# Mutating an antibody Fv against an HPt domain-containing protein

The starting design was an antibody Fv lying across several helices and a loop of the HPt domain-containing protein from Paremcibacter congregatus.

Target sequence: MSKNQHTLQQREMILRAQNFLDAESVGYGEKLAALIEQLRAALDSQDLAQAIRTTDLIQGQAGTFGWSLATEVAGWLKRLLNKQKEEGIKIQVNDLFLESFDRILTEKIKTECEAAVTLLLHIEATLKHIKEQ

Starting design: VH: EVQLVESGGGLVQPGGSLRLSCAASGFTISGSYIHWVRQAPGKGLEWVARIRPGSGLTRYADSVKGRFTISADTSKNTAYLQMNSLRAEDTAVYYCARHGYRDIFPGGLFDYWGQGTLVTVSS VL: DIQMTQSPSSLSASVGDRVTITCRASQDNEKVILINLAWYQQKPGKAPKLLIYWIDNLQSGVPSRFSGSGSGTDFTLTISSLQPEDFATYYCQQRDNGISTFGQGTKVEIK

Modelled complex:
Amino acid sequence: MSKNQHTLQQREMILRAQNFLDAESVGYGEKLAALIEQLRAALDSQDLAQAIRTTDLIQGQAGTFGWSLATEVAGWLKRLLNKQKEEGIKIQVNDLFLESFDRILTEKIKTECEAAVTLLLHIEATLKHIKEQ
Amino acid sequence: EVQLVESGGGLVQPGGSLRLSCAASGFTISGSYIHWVRQAPGKGLEWVARIRPGSGLTRYADSVKGRFTISADTSKNTAYLQMNSLRAEDTAVYYCARHGYRDIFPGGLFDYWGQGTLVTVSS
Amino acid sequence: DIQMTQSPSSLSASVGDRVTITCRASQDNEKVILINLAWYQQKPGKAPKLLIYWIDNLQSGVPSRFSGSGSGTDFTLTISSLQPEDFATYYCQQRDNGISTFGQGTKVEIK
Repeated sequence: MSKNQHTLQQREMILRAQNFLDAESVGYGEKLAALIEQLRAALDSQDLAQAIRTTDLIQGQAGTFGWSLATEVAGWLKRLLNKQKEEGIKIQVNDLFLESFDRILTEKIKTECEAAVTLLLHIEATLKHIKEQ
Repeated sequence: EVQLVESGGGLVQPGGSLRLSCAASGFTISGSYIHWVRQAPGKGLEWVARIRPGSGLTRYADSVKGRFTISADTSKNTAYLQMNSLRAEDTAVYYCARHGYRDIFPGGLFDYWGQGTLVTVSS
Repeated sequence: DIQMTQSPSSLSASVGDRVTITCRASQDNEKVILINLAWYQQKPGKAPKLLIYWIDNLQSGVPSRFSGSGSGTDFTLTISSLQPEDFATYYCQQRDNGISTFGQGTKVEIK
């Protein structure tokens, strides 16, 4: 096989893998939506323990199915929910994160892109107001 | 151009009912939250209710819970506030406002407001 | 429930003055840190206009003489050099779990 044939085969394999992951990501989107609705319900009822468990599930699963932005956002939320639990304080972050998840789902912002960078910068700028105290 | 136009205000007796409309243009309400905020004459702003038309999720202020119902018709790009069992203290200008979560920057914000519609509850 | 108290309720100022308005959040014996804090301007007969969101972000089209600051439960709106068009009533707003609460308002009048 020539070098060009190997390169073309590698590119075709990469494209096939990306197409498979894209299809699995569309299928996972419904599961992610259900987890976000469970998170919303837990936050609405002030069930911090359930909110932490649900956030941990999102963090642990979403990236595997191509939703790495959701994993990163869940990581930030998990740290803040744990801080609230450990310190016995309320930090007003629920709407910031729920609205961010809603946007991730509805606009399918799965991995790094201009929209993902803009969203993360917004979250980071907003969270500066709760810097380590 | 984003616009919100309220209608349906008027004079009503205590115990009566009115239905307010909030017609939206320049954006699709299913991608945002729509809120009602009221202002009694000479007084401050009081949040009343909100709906996420895409999901149907609602929230109400305690002062109106059980008497008011917020709804939306996405095919008409319009939100509604059904007001029942009206009381004198419900007299106010009622504004609808957009809370645009589809715009990445202004989450949780009322960036566009209607002109308001006056509801007067009087004998 | 989070209550928002503005101070002062009214003030008189001259064109060119630096004006500060404060907003304080309180909740029943629960320590709270707010981040979803906005400021609005309202002129008579008009709908409110968004000035500041998420504590210190200036809304597009709002003059840079307006600024927001604060953290935790104490927040400030500052007008660095008051202009004739700035005589209005100002409201702070917080939002938590989809429920909003406004401060009672601060009226800025011509001295």

Nothing was measured in a lab: every structure and outcome was computed. Numbering is sequential along each chain. Binder residues are marked heavy or light, and all others are the target's.

Light CDR-L1 paired its backbone with target K90 and Q92, light W54 rested on target L96, H122 and T126, and CDR-L3 formed salt bridges with target K90, D95 and E99. Arginines in heavy CDR-H2 reached target D44 and D102, while CDR-H3 met target E99, R103 and T118.

## Round 1: heavy S30->I + heavy G54->R

Neither heavy S30 in CDR-H1 nor heavy G54 in CDR-H2 had a lasting target contact. Per the model, the pair probably enhanced recognition, and both mutations were carried forward.

Heavy R54 lay against target E37, while heavy I30 stayed free. Salt bridges appeared from heavy R50 to D44 and from heavy R52 to E37. Positive charge beside these acids may have helped, though neither mutation was tested alone.

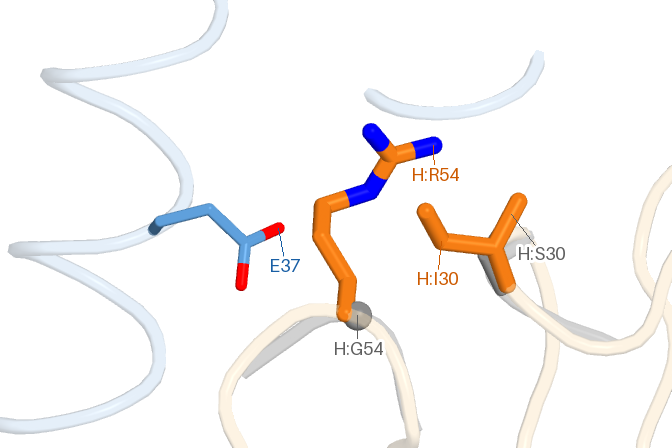
Heavy S30->I + heavy G54->R with target E37, the old binder overlaid on the new pose, showing old side chains in gray, new ones in orange and the target in blue. Throughout, dashed lines are the polar contacts of just the one model drawn; the text goes by what most predictions agree on, which may be fewer bonds.

## Round 2: heavy R54->S + light N97->D

Heavy R54 had rested on target E37, and light N97 in CDR-L3 on Q46. For this variant, the interface was predicted to bind about as well as in the best design so far, and the pair was not kept.

Heavy S54 only grazed E37, while light D97 made a salt bridge with K90 and a hydrogen bond to N94. A loss and a gain may have cancelled.

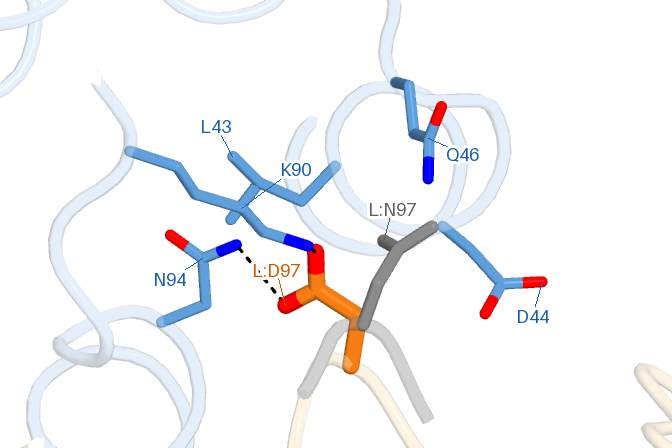
Light N97->D among target L43, D44, Q46, K90 and N94.

## Round 3: heavy R52->E + heavy L57->K

In CDR-H2, heavy R52 had bridged target E37 and D102 while lying against the like-charged R40. Heavy L57 had touched R40 and A41. The variant was predicted to lose a great deal of affinity and was dropped.

It could not be placed reliably, so its contacts were unknown. Possibly an acid facing E37 and D102, or a lysine beside R40, introduced repulsion.

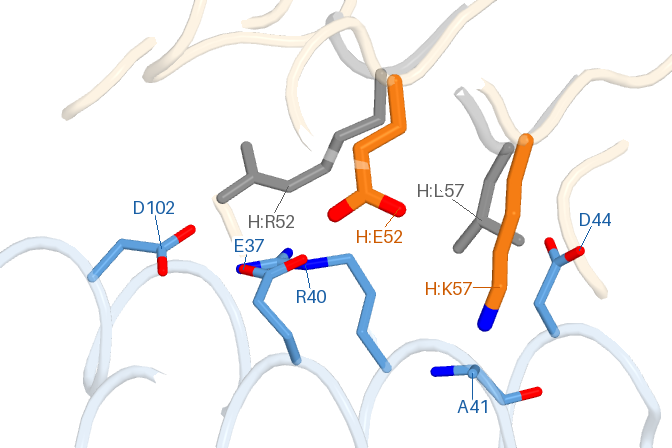
Heavy R52->E + heavy L57->K overlaid on the earlier pose, with target E37, R40, A41, D44 and D102.

## Round 4: heavy R52->Y

Heavy R52, the partner of target E37 and D102, was now changed alone. Its variant's modelled binding was weaker than that of the best design so far, so arginine stayed.

Heavy Y52 hydrogen-bonded to E37 and leaned on E37 and R40, but could not form salt bridges. In CDR-H3, heavy F105 left T118 and heavy P106 left E99 and S100. In this background, the losses apparently outweighed what tyrosine offered.

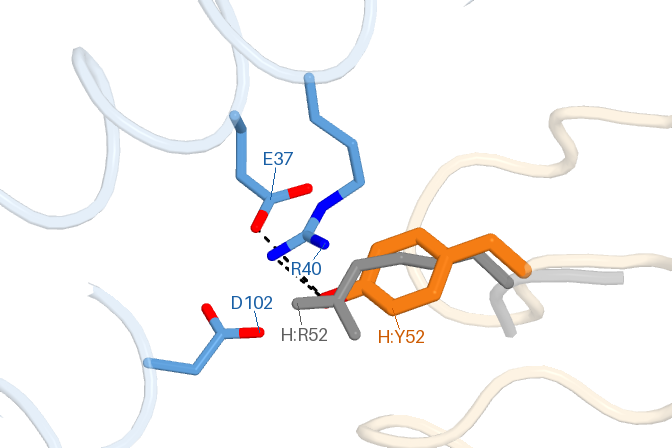
Heavy R52->Y beside target E37, R40 and D102.

## Round 5: heavy P106->T

Heavy P106 in CDR-H3 had nestled against target E99, S100, L119 and H122, its backbone hydrogen-bonded to H122. When evaluated, the mutation hurt predicted binding and was set aside.

Heavy T106 held no consistent contact, and heavy G107 lost its backbone hydrogen bond to E99. New packing by heavy I104 and heavy F105 seemingly did not replace the broad contact that proline made in this design.

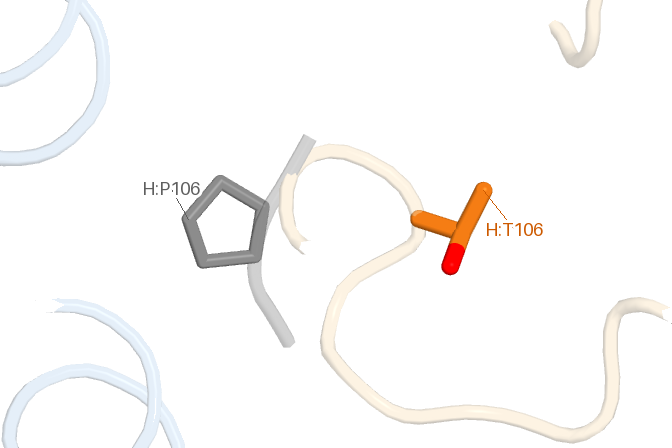
Heavy P106->T, the old binder overlaid on the new pose, with no target residue near enough to draw.

## Round 6: heavy G108->N + light K31->L

Heavy G108 in CDR-H3 had brushed target E99, and light K31 in CDR-L1 had paired backbone to backbone with K90. Per the model, the pair probably impaired recognition severely, and it was discarded.

No dependable pose emerged, so contacts could not explain the drop. CDR-H3 may have needed glycine's small size or flexibility, but either mutation could have been responsible.

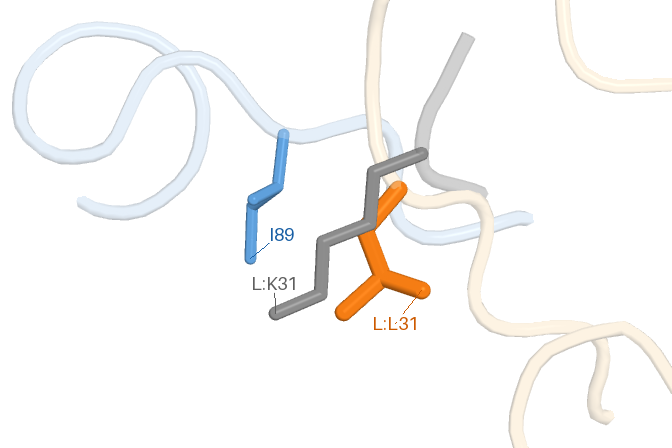
Light K31->L beside target I89.

## Round 7: light N57->F

Light N57 in CDR-L2 had scarcely reached target H122 and T126. For this variant, the interface was predicted to bind better, and it became the best design so far.

Light F57 settled onto H122, A125 and T126. Its large ring probably covered a helix face that the small, polar asparagine had left open. Meanwhile, heavy R102 lost contact with target T106, and heavy P106 with S100.

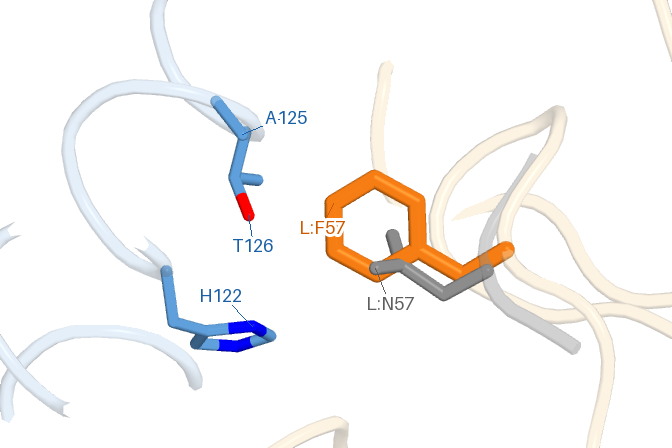
Light N57->F with target H122, A125 and T126.

## Round 8: heavy R52->Y + heavy R102->S + light N97->D

Heavy R52 had still bridged target E37 and D102 beside R40, heavy R102 in CDR-H3 had no stable partner, and light N97 had hydrogen-bonded to N94. The variant was predicted to gain affinity, and all three mutations were carried forward.

Heavy Y52 packed against and hydrogen-bonded to both E37 and R40. Heavy S102 stayed free, and light D97 kept N94 while adding a salt bridge with K90. Removing a like charge beside R40 and pairing K90 may both have contributed. However, the tyrosine alone had done worse and the aspartate had been in a neutral pair, so the gain seemed to depend on the combination or the background.

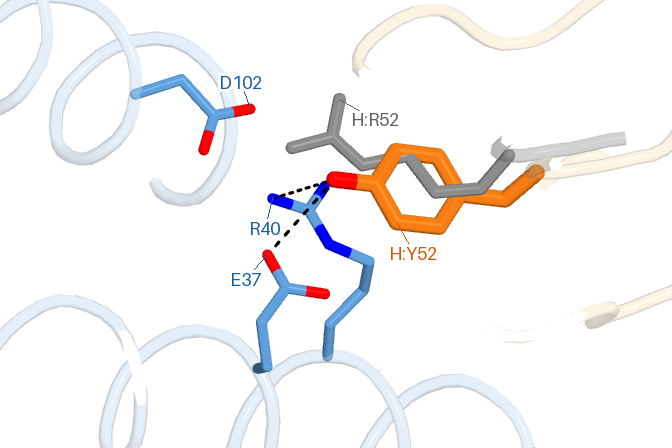
Heavy R52->Y with target E37, R40 and D102.

## Round 9: heavy H99->K

Heavy H99 in CDR-H3 had hydrogen-bonded to target E99. The variant's computed binding was on par with that of the best design so far, and histidine was retained.

Heavy K99 formed a salt bridge with E99, while heavy Y101 lost contact with R103. The charge pair perhaps offered little beyond the hydrogen bond it replaced.

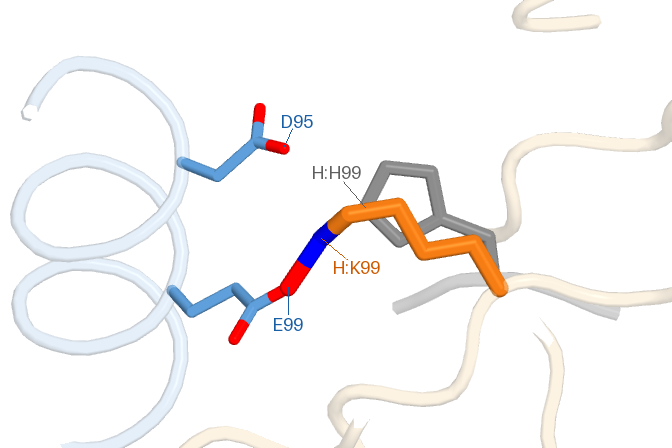
Heavy H99->K near target D95 and E99.

## Round 10: heavy H99->K + heavy G107->S + light N29->D

Heavy H99 had bonded to target E99, heavy G107 had skimmed it, and light N29 in CDR-L1 had no regular contact. On evaluation, the set neither helped nor hurt predicted binding and was not adopted.

None of the new residues engaged the target steadily, which suggested that the lysine's salt bridge was easily lost and worth little.

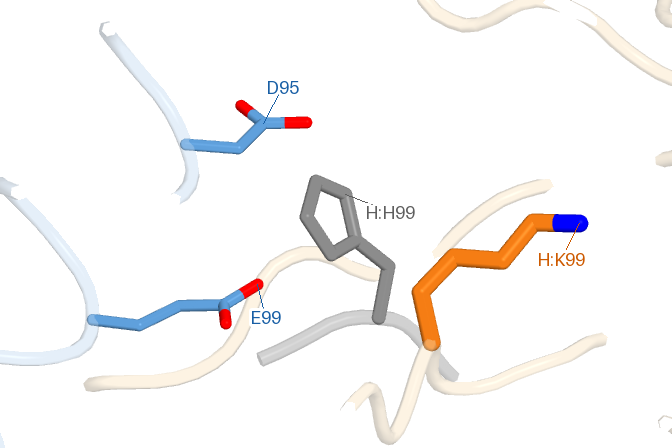
Heavy H99->K with target D95 and E99.

## Round 11: heavy G107->S

Heavy G107, in light contact with target E99, was changed alone. Per the model, this probably left recognition intact, and glycine stayed.

Heavy S107 likewise only skimmed E99, and no other contact changed. There appeared to be room for a small side chain, but no reward for it.

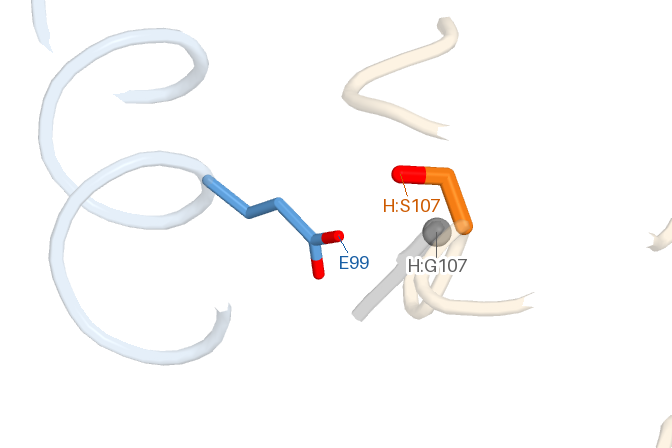
Heavy G107->S beside target E99.

## Round 12: heavy P106->T + light E30->V

Heavy P106 by now rested only on target H122, and light E30 in CDR-L1 grazed K90. The variant's interface was predicted to bind no differently, and the pair was not kept.

Heavy T106 again lacked a steady contact, while light V30 and light I33 touched I89. Proline may have mattered less than in round 5 because it touched less, or the new packing may have compensated.

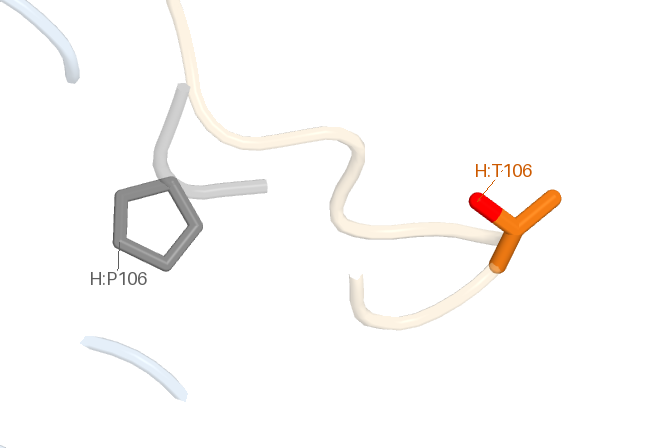
Heavy P106->T, the old binder superposed on the new pose, with no target residue close enough to show.

## Round 13: light E30->V

Light E30, at the edge of target K90, was changed alone. The variant was predicted to keep the affinity of the best design so far and did not replace it.

Light V30 only brushed G88 and K90, though light V32 gained contact with K90 and light I33 with I89. The position seemed peripheral, making a rescue by valine in round 12 less likely.

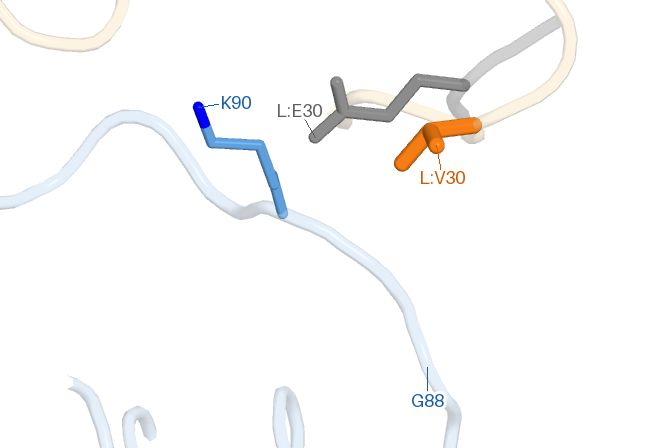
Light E30->V near target G88 and K90.

## Round 14: light I55->T

Light I55 in CDR-L2 had lain against target H129. The variant's modelled binding was far weaker than that of the best design so far, and it was rejected.

Light T55 held no lasting contact, light W54 lost its backbone hydrogen bond to H129, and light L34 left Q92. The larger, nonpolar isoleucine probably helped seat both light loops.

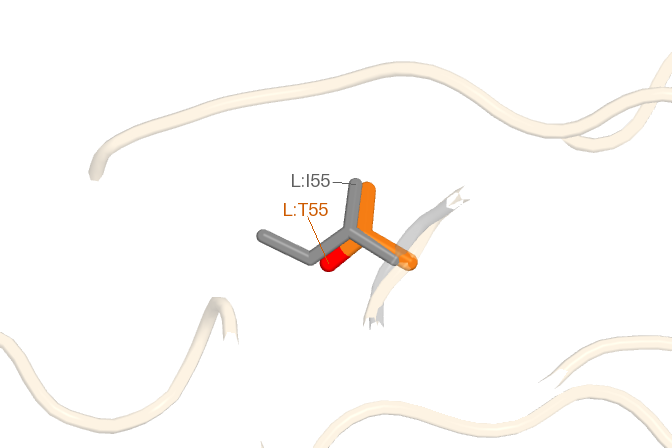
Light I55->T, the old binder overlaid on the new pose, with no target residue within drawing range.

## What the predictions favored

The best design overall came from round 8 and was predicted to bind far better than the start. It carried heavy S30->I + heavy R52->Y + heavy G54->R + heavy R102->S + light N57->F + light N97->D.

Final design: VH: EVQLVESGGGLVQPGGSLRLSCAASGFTIIGSYIHWVRQAPGKGLEWVARIYPRSGLTRYADSVKGRFTISADTSKNTAYLQMNSLRAEDTAVYYCARHGYSDIFPGGLFDYWGQGTLVTVSS VL: DIQMTQSPSSLSASVGDRVTITCRASQDNEKVILINLAWYQQKPGKAPKLLIYWIDFLQSGVPSRFSGSGSGTDFTLTISSLQPEDFATYYCQQRDDGISTFGQGTKVEIK

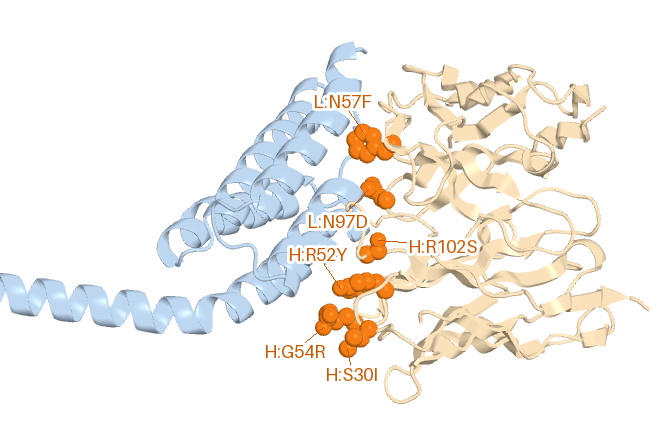
The whole final complex, with the target pale blue, the binder pale orange and side chains differing from the start as orange spheres.

The predictions most clearly favored large nonpolar side chains along the target helix from H122 to H129: isoleucine at light 55 and phenylalanine at light 57, next to light W54. At the target loop, the favored design paired the backbones of light K31 and light I33 with K90, and set acids at light 96 and 97 against that lysine. Around target E37 and D44 it used arginines at heavy 50, 54 and 59, with tyrosine at heavy 52 favored only in combination.

The predictions argued against a smaller polar residue at light 55, against heavy R52->E + heavy L57->K, and against heavy G108->N + light K31->L. Proline remained the safer choice at heavy 106, while the substitutions tried at heavy 99, heavy 107 and light 30 were tolerated without predicted gain.